Client: The target is the carrier domain of the nonribosomal peptide synthetase vlms, from Lecanicillium sp. Its sequence is: GSCRTTLGKVAADIFEMNVETLDWDMSFIQMGGDSILAIDFIVRCRDEGIWVDMMDLLTVDTLAELADSIDEQN

The starting binder is an antibody Fv: VH: QVQLVQSGAEVKKPGASVKVSCKASGYTFSLHVMHWVRQAPGQGLEWMGWIKVKNGKTNYAQKVQGRVTMTADTSTSTAYMDLRSLRSDDTAVYYCARPLKTNGLSVWGQGTTVTVSS VL: DIVMTQTPLSLSVTPGQPASISCKSSQSLVESYGLIFLYWYLQKPGQPPQLLIYEVSNRASGVPDRFSGSGSGTDFTLKISRVEAEDVGIYYCMQGMGLTFTFGQGTKVEIK

The two are predicted to dock like this:
């Protein structure tokens, strides 16, 4: 989806990893995210023009699913 | 446009169960969360829980934990709220609602009146 | 659970006059990174609730600019600069932090 570049960059920065090694089949929670890091993720994405739903971020099974839900709304 | 249409009014006796349906249209049902909120006569709004449609994960308000089950059928784009062991204080209008973009509950169903009386 | 407390519970306003509704949370809503999931709804007689204000101060689509929201920490306010007849109903605040949601008790606004 079109939002994956931004989502991947922000996730990689938050979790201090290489974006090329990001596993899109993991969820934000599985990567070590929590509600505080979720807010950081959302704010950084908004700075890039991408609106991320807090509930979706915390409840999806995978980052790929999150990207799909965001692309469907945009 | 996004729309939520709920099942009709129910009259139940204490100890029974009720299952309220909420049919969604105008968006990809499986990608989003559905909330349930109720309102007793003359009272305020009470959040009951949510379901993540795709994977079936739920989170229920503590007051109804153990008595509520929320489910969804992606083939019919319909969410369900099943409340068991009904008591008179479960008499309320039950709403389904979902957020758009803003995390606020932007789209609401019309409400389903459930009356529990002996 | 976070308890949301509204005051007043009832408000009677002369048309054209301002109104102000307070919402207080039992604990600070998370302010990390400047984002607070605090919302206001209006429920007109016989209707489902409708979203008025999201994230403290942002008006939802179609909401007139006479409605404004403000606050931080535990104290939040909804203001109506000039109350009109169509503003009659019950106003609710809601916190949506994390995976749970709670509403205030509601404030009934009537026209004198």
């Amino acid at each position: 989806g079109s939002c994956r570049t931004t989502l991947g960059k922000v996730a990689a920065d938050i979790f201090e990893m290489n974006v090329e090694t990001l596993d899109w089949d993991m969820s934000f929670i599985q990567m070590g995210g929590d509600s505080i890091l979720a807010i950081d993720f959302i704010v950084r994405c908004r700075d890039e023009g991408i609106w991320v739903d807090m509930m979706d971020l915390l409840t999806v099974d995978t980052l790929a699913e999150l990207a799909d839900s965001i692309d469907e709304q945009n | 446009q996004v729309q939520l249409v709920q099942s009709g009014a129910e009259v139940k006796k204490p100890g029974a169960s009720v299952k309220v349906s909420c049919k969604a249209s105008g968006y990809t049902f499986s990608l989003h969360v559905m909330h349930w909120v109720r309102q007793a006569p003359g009272q305020g709004l009470e959040w009951m829980g949510w379901i993540k449609v795709k994977n079936g994960k739920t989170n229920y308000a503590q007051k109804v934990q153990g008595r509520v089950t929320m489910t969804a059928d992606t083939s019919t784009s319909t969410a369900y709220m099943d409340l068991r062991s009904l008591r008179s204080d479960d008499t309320a209008v039950y709403y389904c609602a979902r957020p758009l973009k803003t995390n606020g509950l932007s789209v609401w169903g019309q409400g389903t009146t459930v009356t529990v009386s002996s | 659970d976070i308890v949301m407390t509204q005051t007043p519970l009832s408000l009677s306003v002369t048309p054209g006059q301002p109104a102000s509704i307070s919402c207080k949370s039992s604990q600070s809503l998370v302010e990390s990174y400047g984002l607070i999931f605090l919302y206001w709804y209006l429920q007109k007689p016989g209707q489902p609730p409708q979203l008025l204000i999201y994230e403290v101060s942002n008006r939802a689509s179609g909401v007139p600019d006479r409605f404004s929201g403000s606050g931080s920490g535990t104290d939040f306010t909804l203001k109506i600069s000039r109350v009109e007849a169509e503003d009659v109903g019950i106003y609710y605040c809601m916190q949506g932090m994390g995976l749970t949601f709670t509403f205030g008790q509601g404030t009934k606004v009537e026209i004198k």

Where does it sit?

Consultant: On a mostly helical surface, where the target's hydrophobic Ile39, Val43, Met54 and Met55 are accompanied by acidic Asp56, Asp61, Glu65 and Glu72. All structures and outcomes here are computed, with no binding measured. Numbering runs sequentially along each chain rather than by an antibody scheme. Binder residues are marked heavy or light; all others are the target's. The reference is the best design so far, initially your starting Fv.

Client: Is heavy Thr28Tyr + heavy His32Asn predicted to improve on the reference?

Consultant: No, it is a large predicted step backward. Both original residues hydrogen-bond to Glu72, and the histidine also rests against Ser69 and Gln73. The candidate cannot be placed reliably on the target. Disturbing those bonds is a plausible cause, but neither mutation can be singled out.

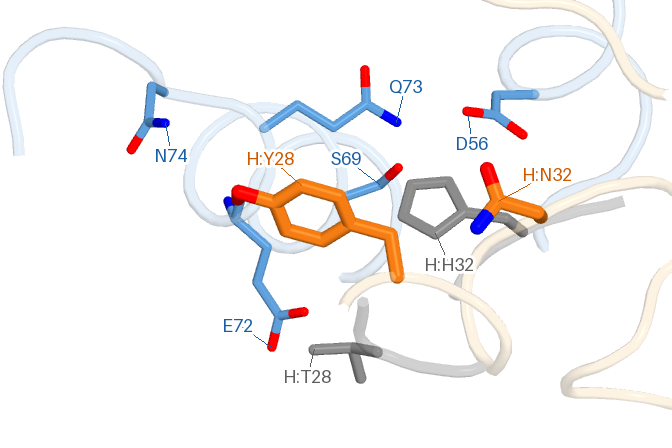
Heavy Thr28Tyr + heavy His32Asn, with old side chains gray, new ones orange, and target residues including Ser69, Glu72 and Gln73 blue. Here and below, any dashes link polar atoms that lie close in one sampled model; the description keeps to bonds found in a majority of the models.

Client: Would heavy Tyr27Met + light Phe101Tyr be expected to raise or lower binding?

Consultant: Lower it, by the prediction. Heavy position 27 loses a glancing contact with Glu72, while light Tyr101 meets Met55 as the phenylalanine does. Elsewhere, heavy Lys101 loses its backbone hydrogen bond to Gln73, and heavy Asn103 releases Asp53 and Met54, so the cost may be indirect.

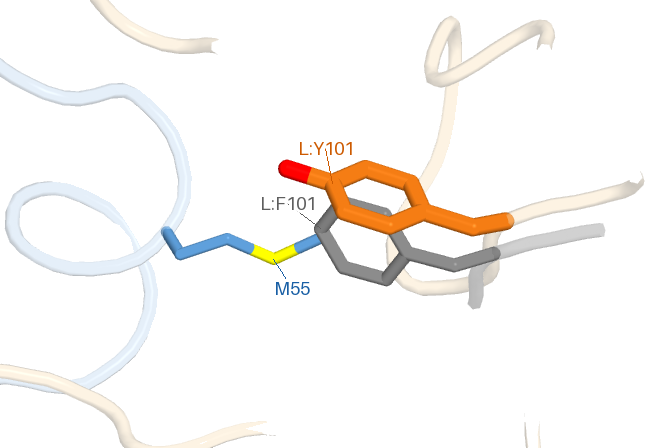
Light Phe101Tyr with target Met55.

Client: Does light Glu31Asn damage the interface?

Consultant: Yes, predicted binding suffers. The glutamate has no lasting contact, whereas the asparagine lies against Ile39. However, light Leu35 loses Ile39 and light Tyr33 loses Val43. The new contact seems a poor trade for that hydrophobic packing.

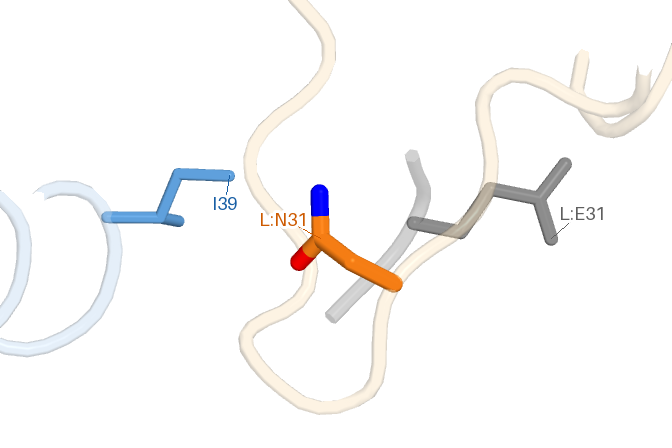
Light Glu31Asn with target Ile39.

Client: Is binding diminished with heavy Thr28Ile + light Phe37Asp?

Consultant: Yes, greatly diminished in the model, and no dependable bound arrangement emerges. Isoleucine lacks the threonine hydroxyl that bonds to Glu72, and aspartate puts a charge where a ring packs against Met54. Burying that charge could be costly, though this pair does not isolate it.

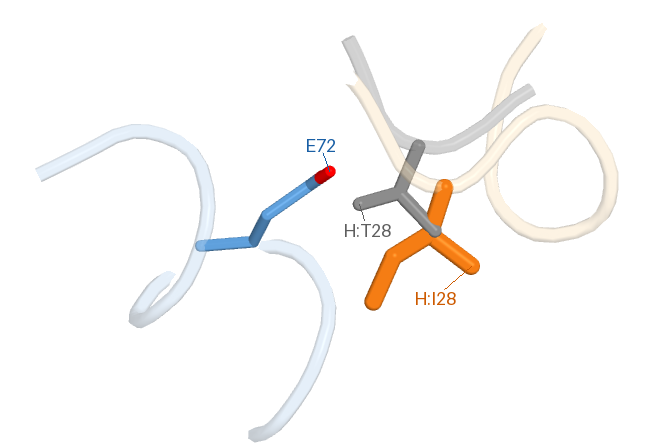
Heavy Thr28Ile with target Glu72.

Client: Judge heavy Trp50Tyr + light Phe101Val: does binding drop?

Consultant: Yes, it is predicted to drop. Heavy Tyr50 keeps the tryptophan's contacts with Met55 and Thr59, but light Val101 only grazes Met55, which the phenylalanine packs against. Both replacements are smaller and probably leave that methionine less well enclosed.

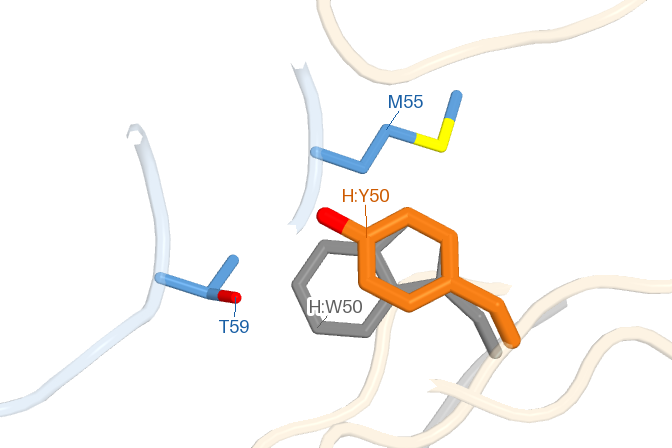
Heavy Trp50Tyr with target Met55 and Thr59.

Client: Indicate whether light Phe37Leu raises, lowers or preserves binding.

Consultant: It raises predicted binding, and this candidate becomes the reference. Leucine contacts Met54 just as phenylalanine does. A smaller side chain that stays hydrophobic may fit more comfortably, although the contact alone does not explain the gain.

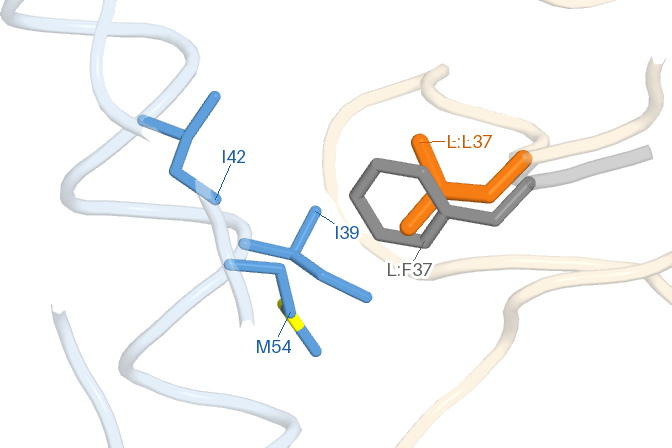
Light Phe37Leu with target Ile39, Ile42 and Met54.

Client: Is heavy Lys101Gln + light Gly98Trp an improvement on that reference?

Consultant: No, it is modelled as a step backward. Heavy position 101 exchanges packing against Trp51 for a hydrogen bond to the Gln73 backbone. Light Gly98 skims Met54 and Met55, whereas the tryptophan reaches Ser35. Either the lost packing or the added bulk might outweigh the new contacts.

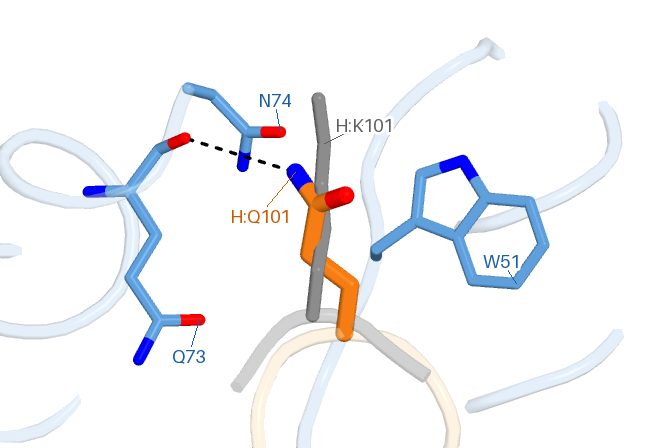
Heavy Lys101Gln with target Trp51, Gln73 and Asn74.

Client: Would heavy Asn103Gly raise or lower binding?

Consultant: It is expected to lower it sharply. In the reference, this asparagine lies against Asp53 and hydrogen-bonds to the backbone of Val52, Asp53 and Met54. Glycine merely brushes Asp53. Heavy His32 also loses its bond to Asp56, and light Tyr54 leaves Trp51. As the mutation comes alone, it suggests that the amide anchors heavy CDR3, though glycine's flexibility may contribute.

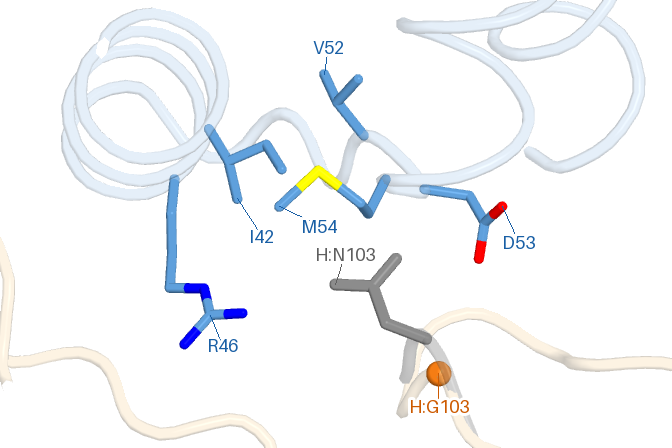
Heavy Asn103Gly with target residues including Val52, Asp53 and Met54.

Client: Does heavy Tyr27Ala + light Tyr54Val harm the interface?

Consultant: Yes, computed binding suffers badly. The alanine gives up a faint touch on Glu72, and the valine, a framework residue, loses the tyrosine's packing against Trp51. A few contacts appear elsewhere, but heavy His32 loses its bond to Glu72, and heavy Asn103 its Val52 bond and Asp53 packing. Trp51 may need an aromatic partner, although heavy Tyr27 could also support its own loop.

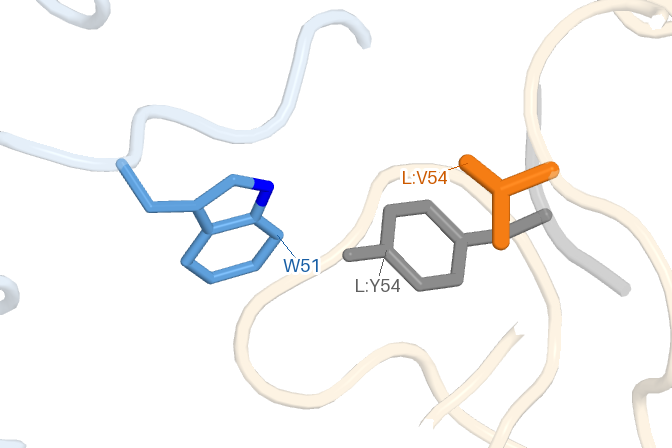
Light Tyr54Val with target Trp51.

Client: Is binding diminished with heavy Asn103Lys + light Leu99Phe?

Consultant: Yes, the predicted loss is large. Light position 99 touches Leu58 either way, but the lysine holds none of the asparagine's contacts. Heavy Lys52 also loses its salt bridge to Asp56, heavy Asn55 its bond to Thr59, and light Tyr54 its contact with Trp51. Alongside the glycine result, this suggests a short amide suits that stretch of target backbone.

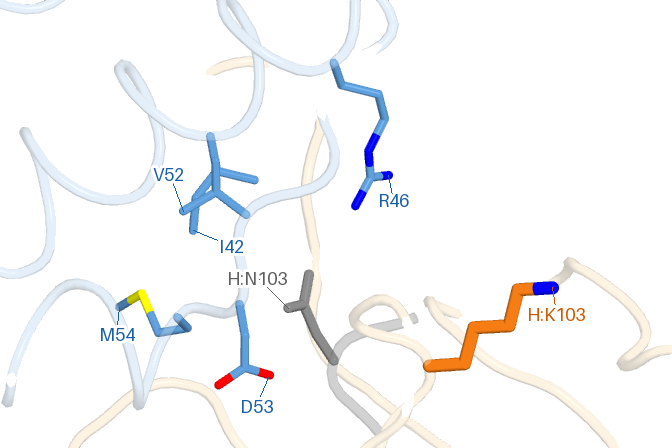
Heavy Asn103Lys with target residues including Val52, Asp53 and Met54.

Client: Judge heavy Lys52Arg + light Leu35Phe: does binding drop?

Consultant: No, predicted binding climbs, and both mutations join the reference. Arginine keeps the lysine's salt bridges to Asp56 and Glu65, adding packing against Asp56 and a hydrogen bond to Thr59. Phenylalanine covers Ile39 and Ile42, where leucine covers Ile39 and Val43. Arginine's extra hydrogen-bond donors, the broader hydrophobic ring, or both may outweigh a few contacts lost elsewhere.

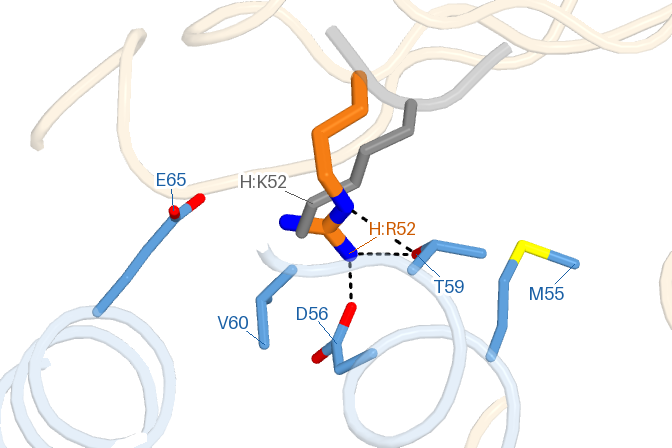
Heavy Lys52Arg with target residues including Asp56, Thr59 and Glu65.

Client: Does heavy Ser106Asp + light Met97Ile raise, lower or preserve binding?

Consultant: It lowers modelled binding substantially. Neither position has a stable target contact before or after. Heavy Lys101 lets go of Gln73, while light Tyr33 gains contacts with Asp40. Altered loop shape is possible, but these changes do not readily explain so large a loss.

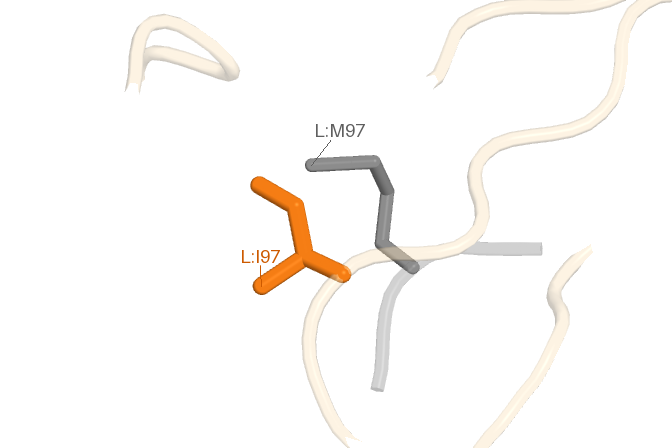
Light Met97Ile, with no target residue close enough to draw.

Client: Is heavy Leu105Phe + light Val30Asp predicted to improve on the reference?

Consultant: Yes, it is a predicted improvement, and both are carried forward. Again, neither the old nor the new residues engage the target steadily. Elsewhere, heavy Lys57 gains packing against Thr59, heavy Asn103 a hydrogen bond to Asp53, and light Tyr54 packing against Trp51. One or both mutations may help position those residues.

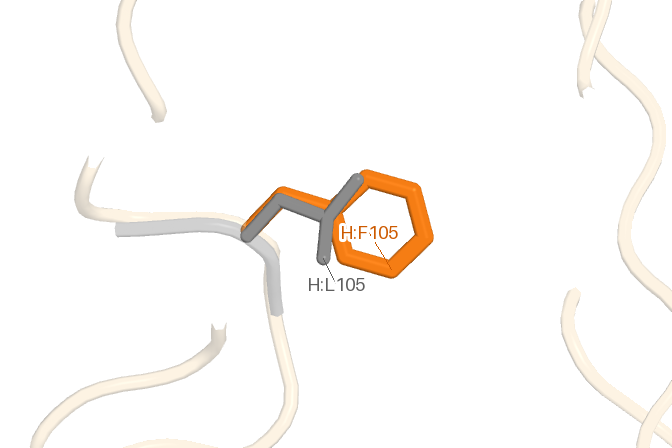
Heavy Leu105Phe, with no target residue near enough to show.

Client: Would heavy Thr28Ile + light Glu31His raise or lower binding?

Consultant: Neither; expected binding is about the same, and the reference stays. Isoleucine keeps the backbone hydrogen bond to Glu72 and replaces the side-chain bond with packing. Histidine settles against Ile39, which the glutamate only skims. This hints that light Phe37Asp is the bigger problem in the earlier pairing with heavy Thr28Ile, though the backgrounds differ.

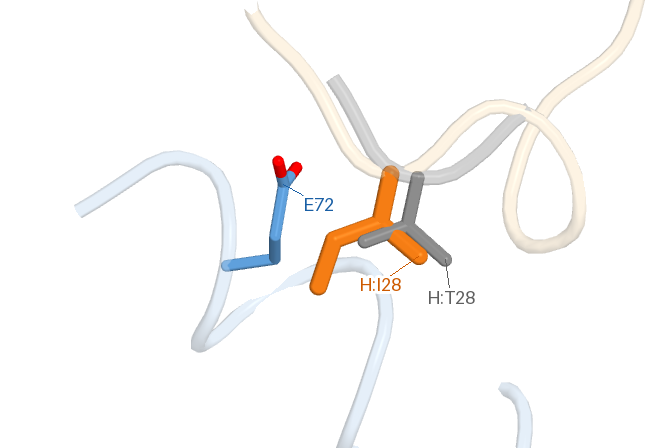
Heavy Thr28Ile with target Glu72.

Client: Does heavy Leu31Ile + light Tyr33Val damage the interface?

Consultant: Yes, predicted binding suffers severely. Heavy position 31 retains Asp68 and Ser69. Light Tyr33 spreads across Ile39, Asp40 and Val43, whereas valine scarcely reaches Ile39. Losing the ring's coverage looks the likelier cause, though neither mutation appears alone.

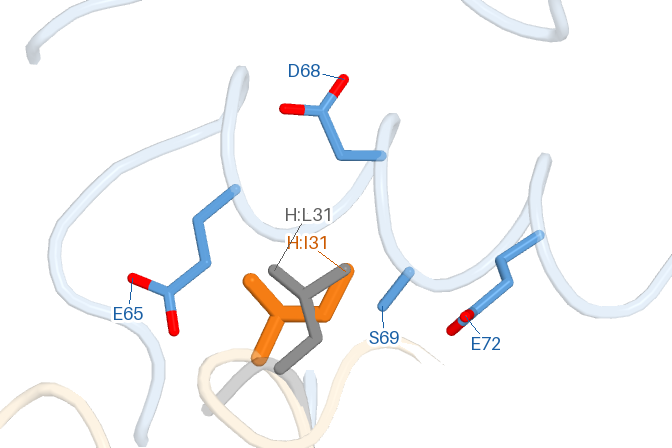
Heavy Leu31Ile with target Glu65, Asp68, Ser69 and Glu72.

Client: Is binding diminished with heavy Asn55Asp + light Phe35Met?

Consultant: Yes, steeply in the prediction, which gives no trustworthy placement. Heavy Asn55 hydrogen-bonds to Asp61 and the Thr59 backbone; aspartate lacks its donor group and could repel Asp61. Methionine meanwhile replaces a ring now touching Ile39, Ile42, Val43 and Met54. Either could be responsible.

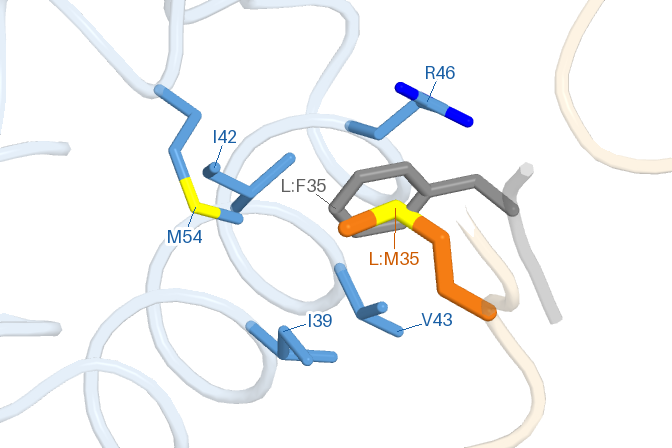
Light Phe35Met with target residues including Ile39, Ile42, Val43 and Met54.

Client: Which design comes out best overall?

Consultant: The one carrying heavy Lys52Arg + heavy Leu105Phe + light Val30Asp + light Leu35Phe + light Phe37Leu. It is predicted to bind far better than the start, with a confidently modelled interface. Its sequence is: VH: QVQLVQSGAEVKKPGASVKVSCKASGYTFSLHVMHWVRQAPGQGLEWMGWIRVKNGKTNYAQKVQGRVTMTADTSTSTAYMDLRSLRSDDTAVYYCARPLKTNGFSVWGQGTTVTVSS VL: DIVMTQTPLSLSVTPGQPASISCKSSQSLDESYGFILLYWYLQKPGQPPQLLIYEVSNRASGVPDRFSGSGSGTDFTLKISRVEAEDVGIYYCMQGMGLTFTFGQGTKVEIK

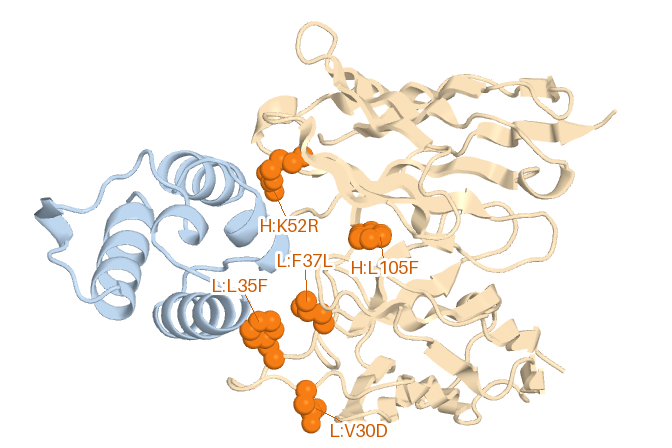
The final complex, with the target pale blue, the binder pale orange, and side chains that differ from the start as orange spheres.

Client: What does this target want from a binder?

Consultant: The predictions favor aromatic cover for its hydrophobic residues: light Tyr33 and light Phe35 over Ile39 and Val43, heavy Trp50 and light Phe101 around Met55, and light Tyr54 against Trp51. For its acidic residues they favor positive charge and hydrogen-bond donors: heavy Arg52 at Asp56 and Glu65, heavy Asn55 at Asp61, heavy His32 at Glu72, and heavy Asn103 at Asp53.

Single mutations support asparagine over glycine at heavy 103, leucine over phenylalanine at light 37, and glutamate over asparagine at light 31. The other preferences are inferred from pairs, including the apparently indirect benefit of heavy Phe105 with light Asp30.

The predictions argue against shrinking the contacting rings, removing the heavy 103 amide, and placing negative charge beside Asp61 or Met54. They also caution against assuming that a residue with no target contact is free to change.